User: The target is alkylmercury lyase from Actinomycetes: MRITVLAVPDCPNAPMAEERIARALDGQSADVERVEVSDQERAARLGMTGSPTVLIDGTDPFAVPGAPASVSCRLYCGPDGRADGAPSVADLRRALDAVGRSGR
The starting minibinder is: NKKKKEGFEMTLIYPDDNHDLYFKMTVKKLTVIDFKTGKVYEAENTEKKIKKFAKKLAKEFGGNEEIENLVKSMKKEFKKNYKWFLKKLQ
Where do they meet?

Expert: The binder's first strand pairs with the backbone of target Cys73 and Leu75. Its second helix lies against target Asp80 to Ala83, while its second strand and a loop cover target Val64 to Pro68. All structures and effects on binding here are computed predictions, not measurements.

User: Binder Phe35, in that loop, rests on target Val64, Gly66 and Ala67. Does Phe35Trp make the predicted association less stable?

Expert: No, predicted stability is about the same, so Phe35 stays. Tryptophan only grazes target Gly66, which suggests that close contact here matters little.

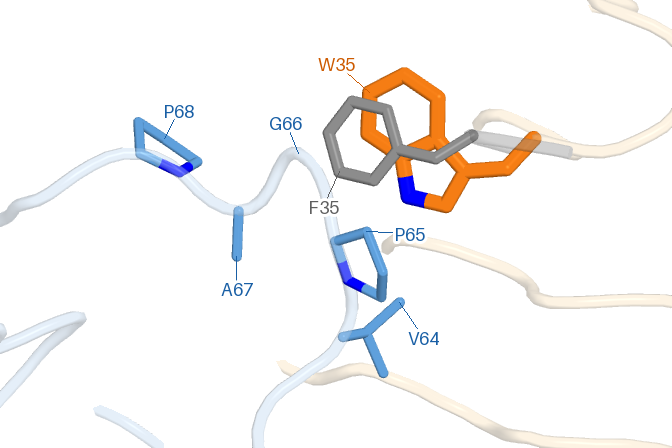
Phe35Trp beside target Val64 to Pro68, with the old side chain gray, the new one orange and target residues blue. Each close-up shows one of several predicted models, with close polar atoms joined by dashes; only those that persist from model to model count as bonds in the text.

User: Binder Thr11, in the first strand, hydrogen-bonds to target Ser72 and pairs with Cys73 and Leu75. Binder Asn69, in the second helix, bonds to target Asp80's backbone and touches Gly81. Is Thr11Trp/Asn69Ser predicted to hurt or help binding?

Expert: It is predicted to hurt, and the mutant is dropped. Tryptophan keeps the pairing and reaches target Thr49 and Arg74, but serine loses the Asp80 bond. Either the added bulk or the loosened helix could be responsible.

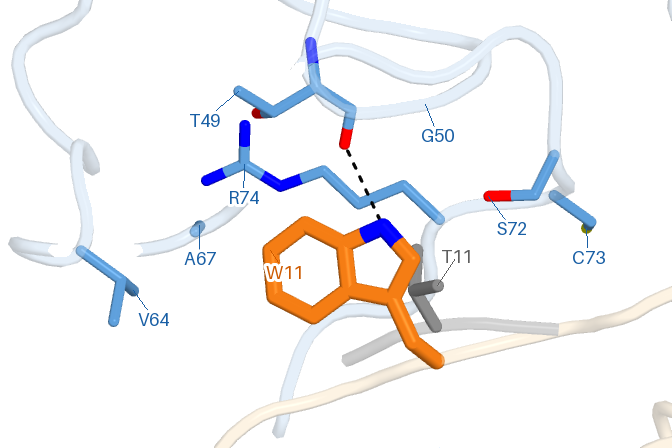
Thr11Trp near target Thr49, Ser72 and Arg74.

User: Binder Glu77, in the second helix, lies against target Leu75 and Ala83. With Thr11 changed too, is Thr11Val/Glu77Gln a stronger predicted binder?

Expert: Yes, it is predicted to be stronger and becomes the running best. Valine gives up the bond to target Ser72, keeps the pairing and touches Arg74. Glutamine retains glutamate's contacts and adds a hydrogen bond to target Ala83's backbone. Valine suits strands, and an amide can donate a hydrogen bond where a carboxylate cannot, so either change may contribute.

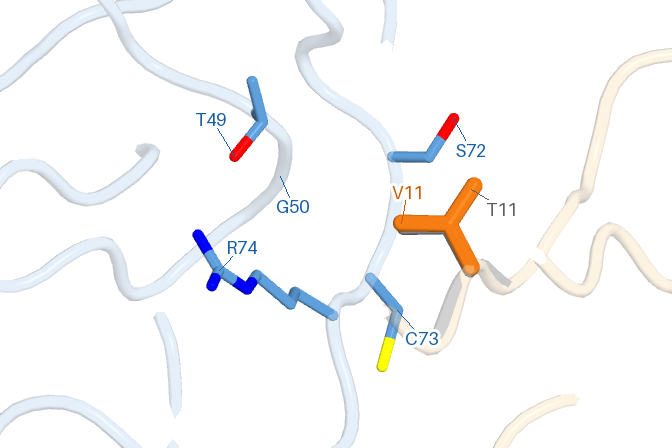
Thr11Val near target Ser72, Cys73 and Arg74.

User: Binder Gly7, in a loop, has no lasting target contact, and Phe35 now touches target Gly66 and Ala67. If I introduce Gly7Gln/Phe35Leu, does predicted binding go down?

Expert: No, it holds steady in the prediction, and neither change is kept. Glutamine finds no steady partner, and leucine covers the same two residues, so an aromatic ring seems unnecessary.

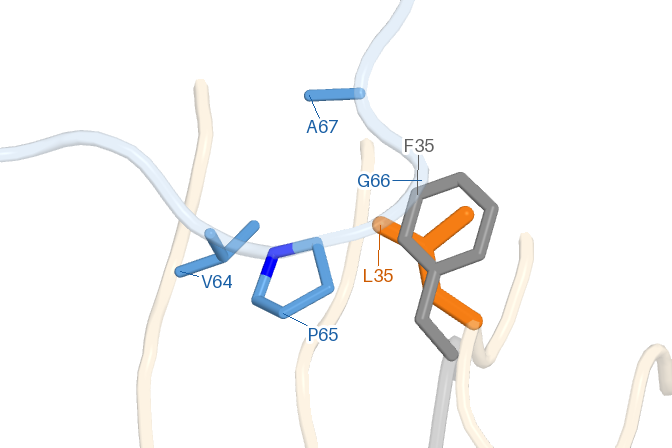
Phe35Leu beside target Gly66 and Ala67.

User: Binder Glu66, in the second helix, touches target Cys77. Does Glu66Lys make the modelled complex less stable?

Expert: No, modelled stability is similar, so Glu66 stays. Lysine leans on target Gly81 instead. Tolerance of a charge reversal suggests that charge matters little here.

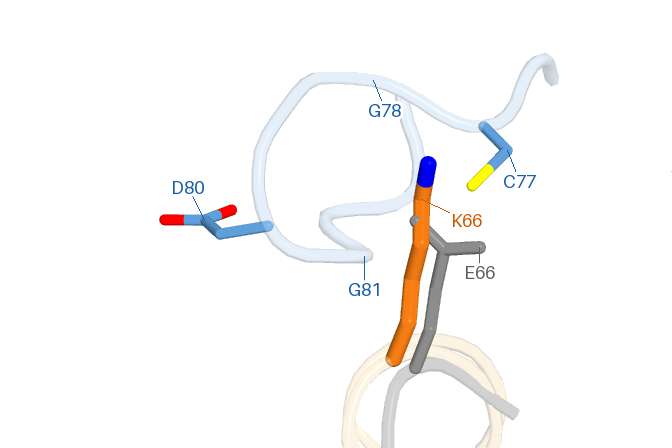
Glu66Lys near target Cys77 and Gly81.

User: Binder Ile13, in the first strand, contacts target Ala63, Val64 and Ala67. Does Ile13Pro hurt or help predicted binding?

Expert: It helps predicted binding and joins the running best. Proline keeps target Val64 and meets Arg74, leaving both alanines. It often disrupts strands because it lacks a backbone NH, but the pairing with the target here comes from binder Glu9 and Val11. Its ring may hold the neighboring backbone in a shape that fits.

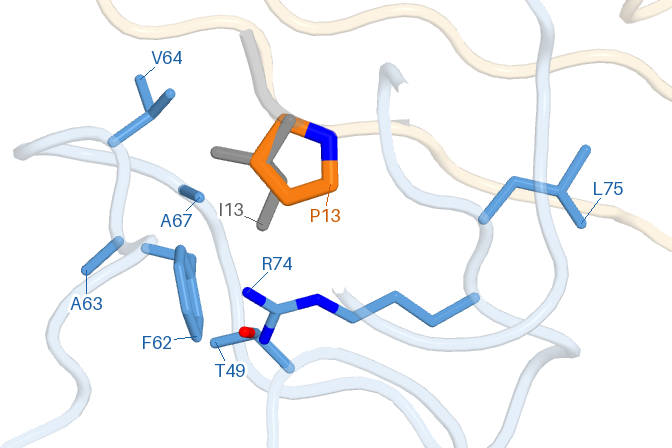
Ile13Pro among target Ala63, Val64, Ala67 and Arg74.

User: Binder Val11 pairs with target Cys73 and Leu75 and touches Arg74. Is the Val11Ile mutant expected to bind more strongly?

Expert: No, it is expected to bind about as well, and valine stays. Isoleucine additionally reaches target Gly50 and Ser72 without evident benefit. Both side chains are beta-branched and probably support the strand similarly.

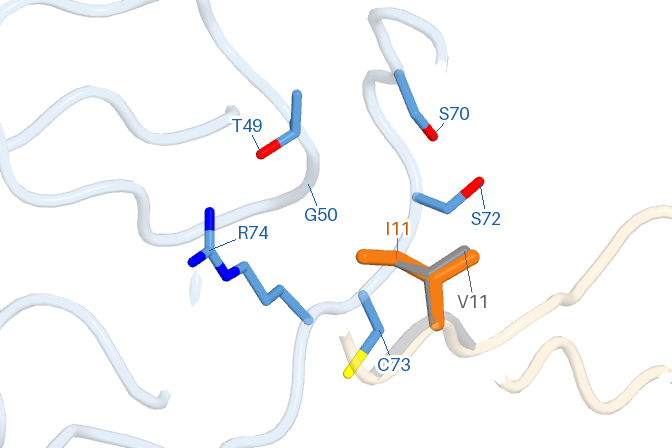
Val11Ile near target Gly50, Ser72 and Arg74.

User: Binder Ala58, in the first helix, has no steady target contact, while Glu66 still touches target Cys77. With Ala58Ser/Glu66Lys, does computed binding drop?

Expert: No, computed binding holds, and neither change carries forward. Serine stays off the interface, and lysine touches target Cys77 and Gly81. The aliphatic stem shared by lysine and glutamate may be enough there.

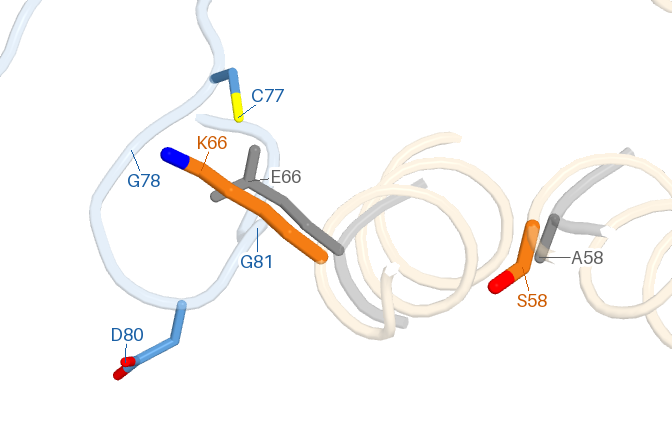
Ala58Ser/Glu66Lys, with target Cys77 and Gly81.

User: Binder Thr31, in the third strand, makes no persistent target contact. Does Thr31Val destabilize the predicted association?

Expert: No, predicted stability hardly moves, and Thr31 remains. Valine has a similar shape and likewise sits outside the interface, which probably explains it.

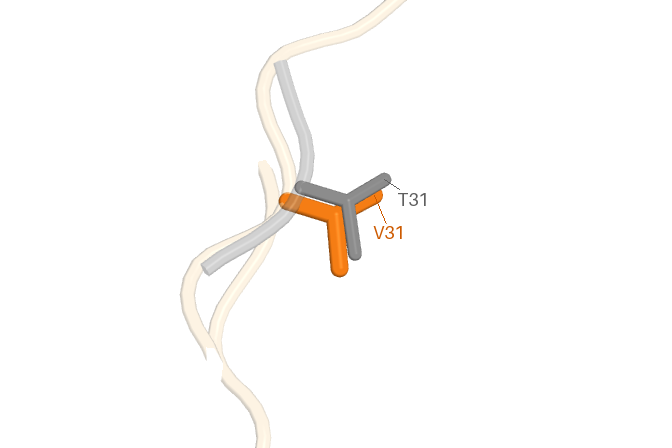
Thr31Val, with no target residue close enough to draw.

User: Binder Met10, in the first strand, lies against target Cys73 and Leu75. Say whether Met10Tyr is predicted to hurt or help.

Expert: It hurts predicted binding, so methionine stays. Tyrosine touches the same residues, but target Leu75 loses contact with binder Gln77 and meets binder Met74 instead. A rigid ring may disturb packing that flexible methionine accommodates.

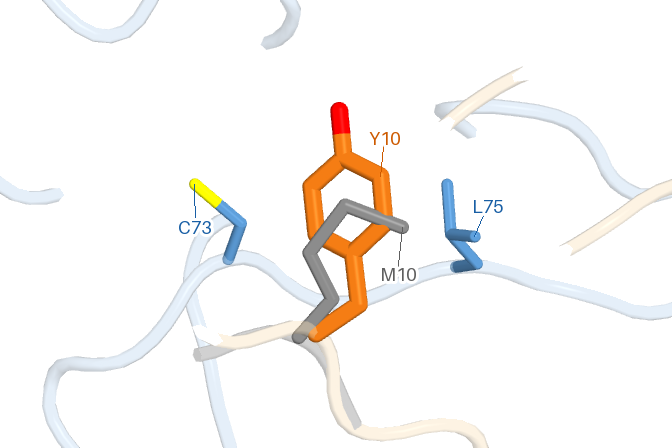
Met10Tyr against target Cys73 and Leu75.

User: In the running best, binder Phe35 covers target Val64, Gly66 and Ala67. Is Phe35Leu alone a stronger predicted binder?

Expert: No, it is predicted to bind about as well and is not kept. Leucine retains target Gly66 and Ala67 but loses Val64, again suggesting a permissive position.

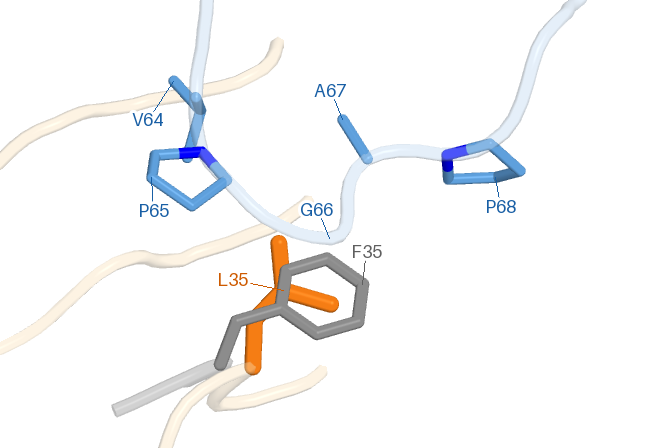
Phe35Leu beside target Val64 to Pro68.

User: Binder Leu12, in the first strand, touches target Leu75 and Tyr76, and binder Asn69 holds target Asp80 and Gly81. If I introduce Leu12Tyr/Asn69Thr, does predicted binding go down?

Expert: Yes, predicted binding drops sharply, and the mutant is discarded. Tyrosine extends to target Cys77 and Ala83 and bonds to the Tyr76 and Cys77 backbone. However, threonine loses the Asp80 bond, and binder Leu70 stops packing against target Cys77 and Gly81. Tyrosine may crowd out the helix, or threonine may fail to anchor it. The two effects cannot be separated here.

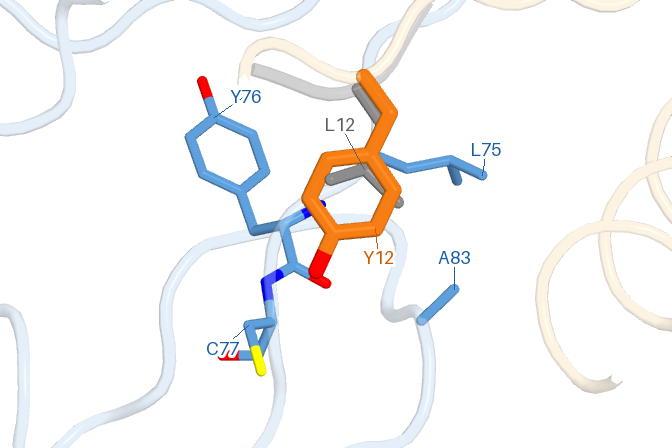
Leu12Tyr among target Leu75, Tyr76, Cys77 and Ala83.

User: Binder Glu9, just before the first strand, hydrogen-bonds to target Ser72 and pairs with Cys73. Binder Glu66 touches target Cys77. Does Glu9Leu/Glu66Trp make the modelled association less stable?

Expert: Yes, it is modelled as far less stable, so both glutamates stay. Leucine loses those bonds and touches target Leu75 instead, while tryptophan only brushes Gly81. Leucine's side chain cannot hydrogen-bond, so the end of the pairing may fray, though the bulky tryptophan could share the blame.

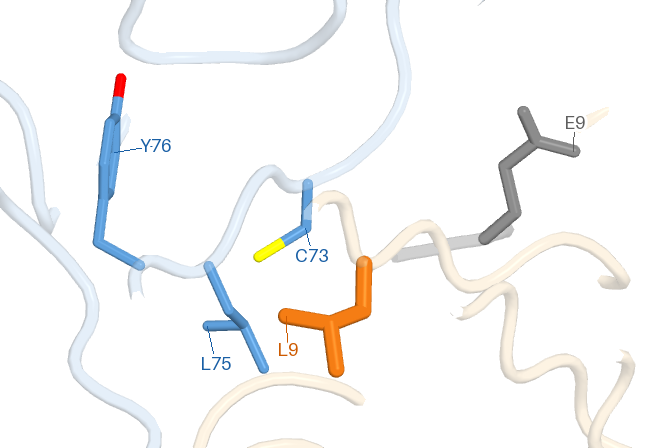
Glu9Leu near target Cys73, Leu75 and Tyr76, with the old binder laid onto the new pose.

User: Binder Leu21, in the second strand, only skims target Val64. Does Leu21Gln hurt or help computed binding?

Expert: It hurts computed binding and is rejected. Glutamine also skims Val64, but binder Glu66 loses target Cys77, and binder Asn69 loses target Asp80 and Gly81. The effect seems indirect, and the local contacts don't explain it.

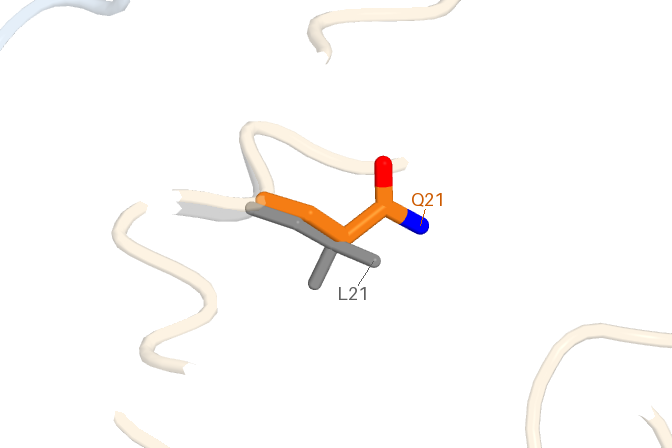
Leu21Gln, with no target residue close enough to draw.

User: At that same marginal contact, is Leu21Ala a stronger predicted binder?

Expert: No, its predicted binding is similar, and leucine stays. Alanine also just brushes target Val64. A large side chain therefore seems unnecessary, and glutamine's problem may be its polarity.

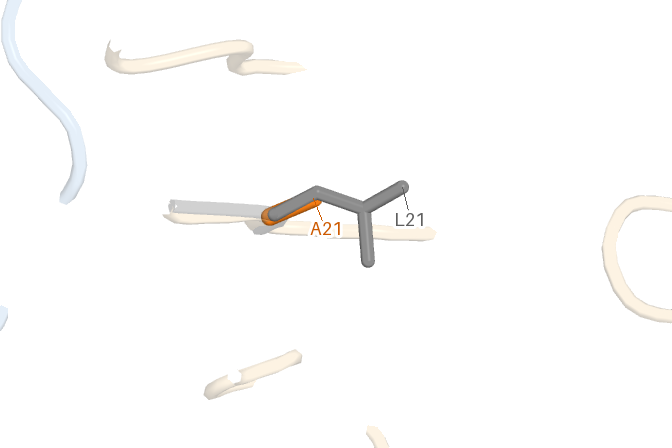
Leu21Ala, with no target residue within drawing range.

User: Binder Asp20, in the second strand, rests against target Val64. If I introduce Asp20Tyr, does predicted binding fall?

Expert: Yes, it is predicted to fall steeply, so aspartate stays. Tyrosine contacts target Val64 and Pro65, and the binder shifts: target Cys73 loses its backbone bond to binder Val11 and gains one to binder Gly7. The ring probably cannot fit without pulling the strand out of register.

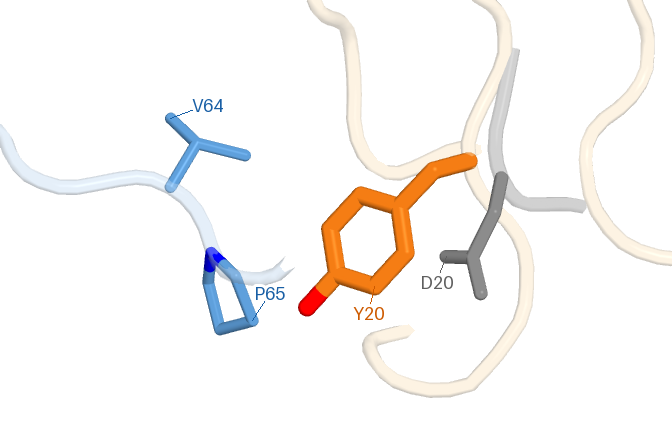
Asp20Tyr beside target Val64 and Pro65, with the old binder laid onto the new pose.

User: Which design is best overall?

Expert: Thr11Val/Ile13Pro/Glu77Gln, which has a confidently modelled interface and is predicted to bind far better than the start: NKKKKEGFEMVLPYPDDNHDLYFKMTVKKLTVIDFKTGKVYEAENTEKKIKKFAKKLAKEFGGNEEIENLVKSMKKQFKKNYKWFLKKLQ

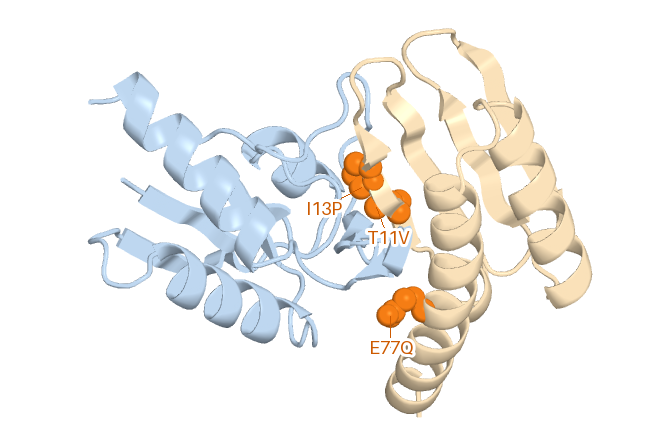
The final complex, with the target pale blue, the binder pale orange and the changed side chains as orange spheres.

User: What does this target want from a binder?

Expert: The predictions favor a strand held in register with target Cys73 and Leu75. On the binder, that means Glu9 bonding to target Ser72, flexible methionine at 10, valine or isoleucine at 11, leucine at 12 and proline at 13. They also favor a helix seated on target Asp80 to Ala83, with binder Leu70 supplying hydrophobic contact and binder Asn69, Ser73 and Gln77 bonding to the target's backbone. Support for Glu9, Leu12, Asn69, Gln77 and replacing Thr11 comes from paired changes, and Leu70 and Ser73 are untested.

Binder positions 7, 31, 35 and 58 tolerate the changes tried, as 66 tolerates lysine. The predictions argue against tyrosine at 10 or 20, glutamine at 21 and, less certainly, large aromatics at 11, 12 or 66. Extra contacts from a bigger side chain appear not to repay a disturbed strand or helix.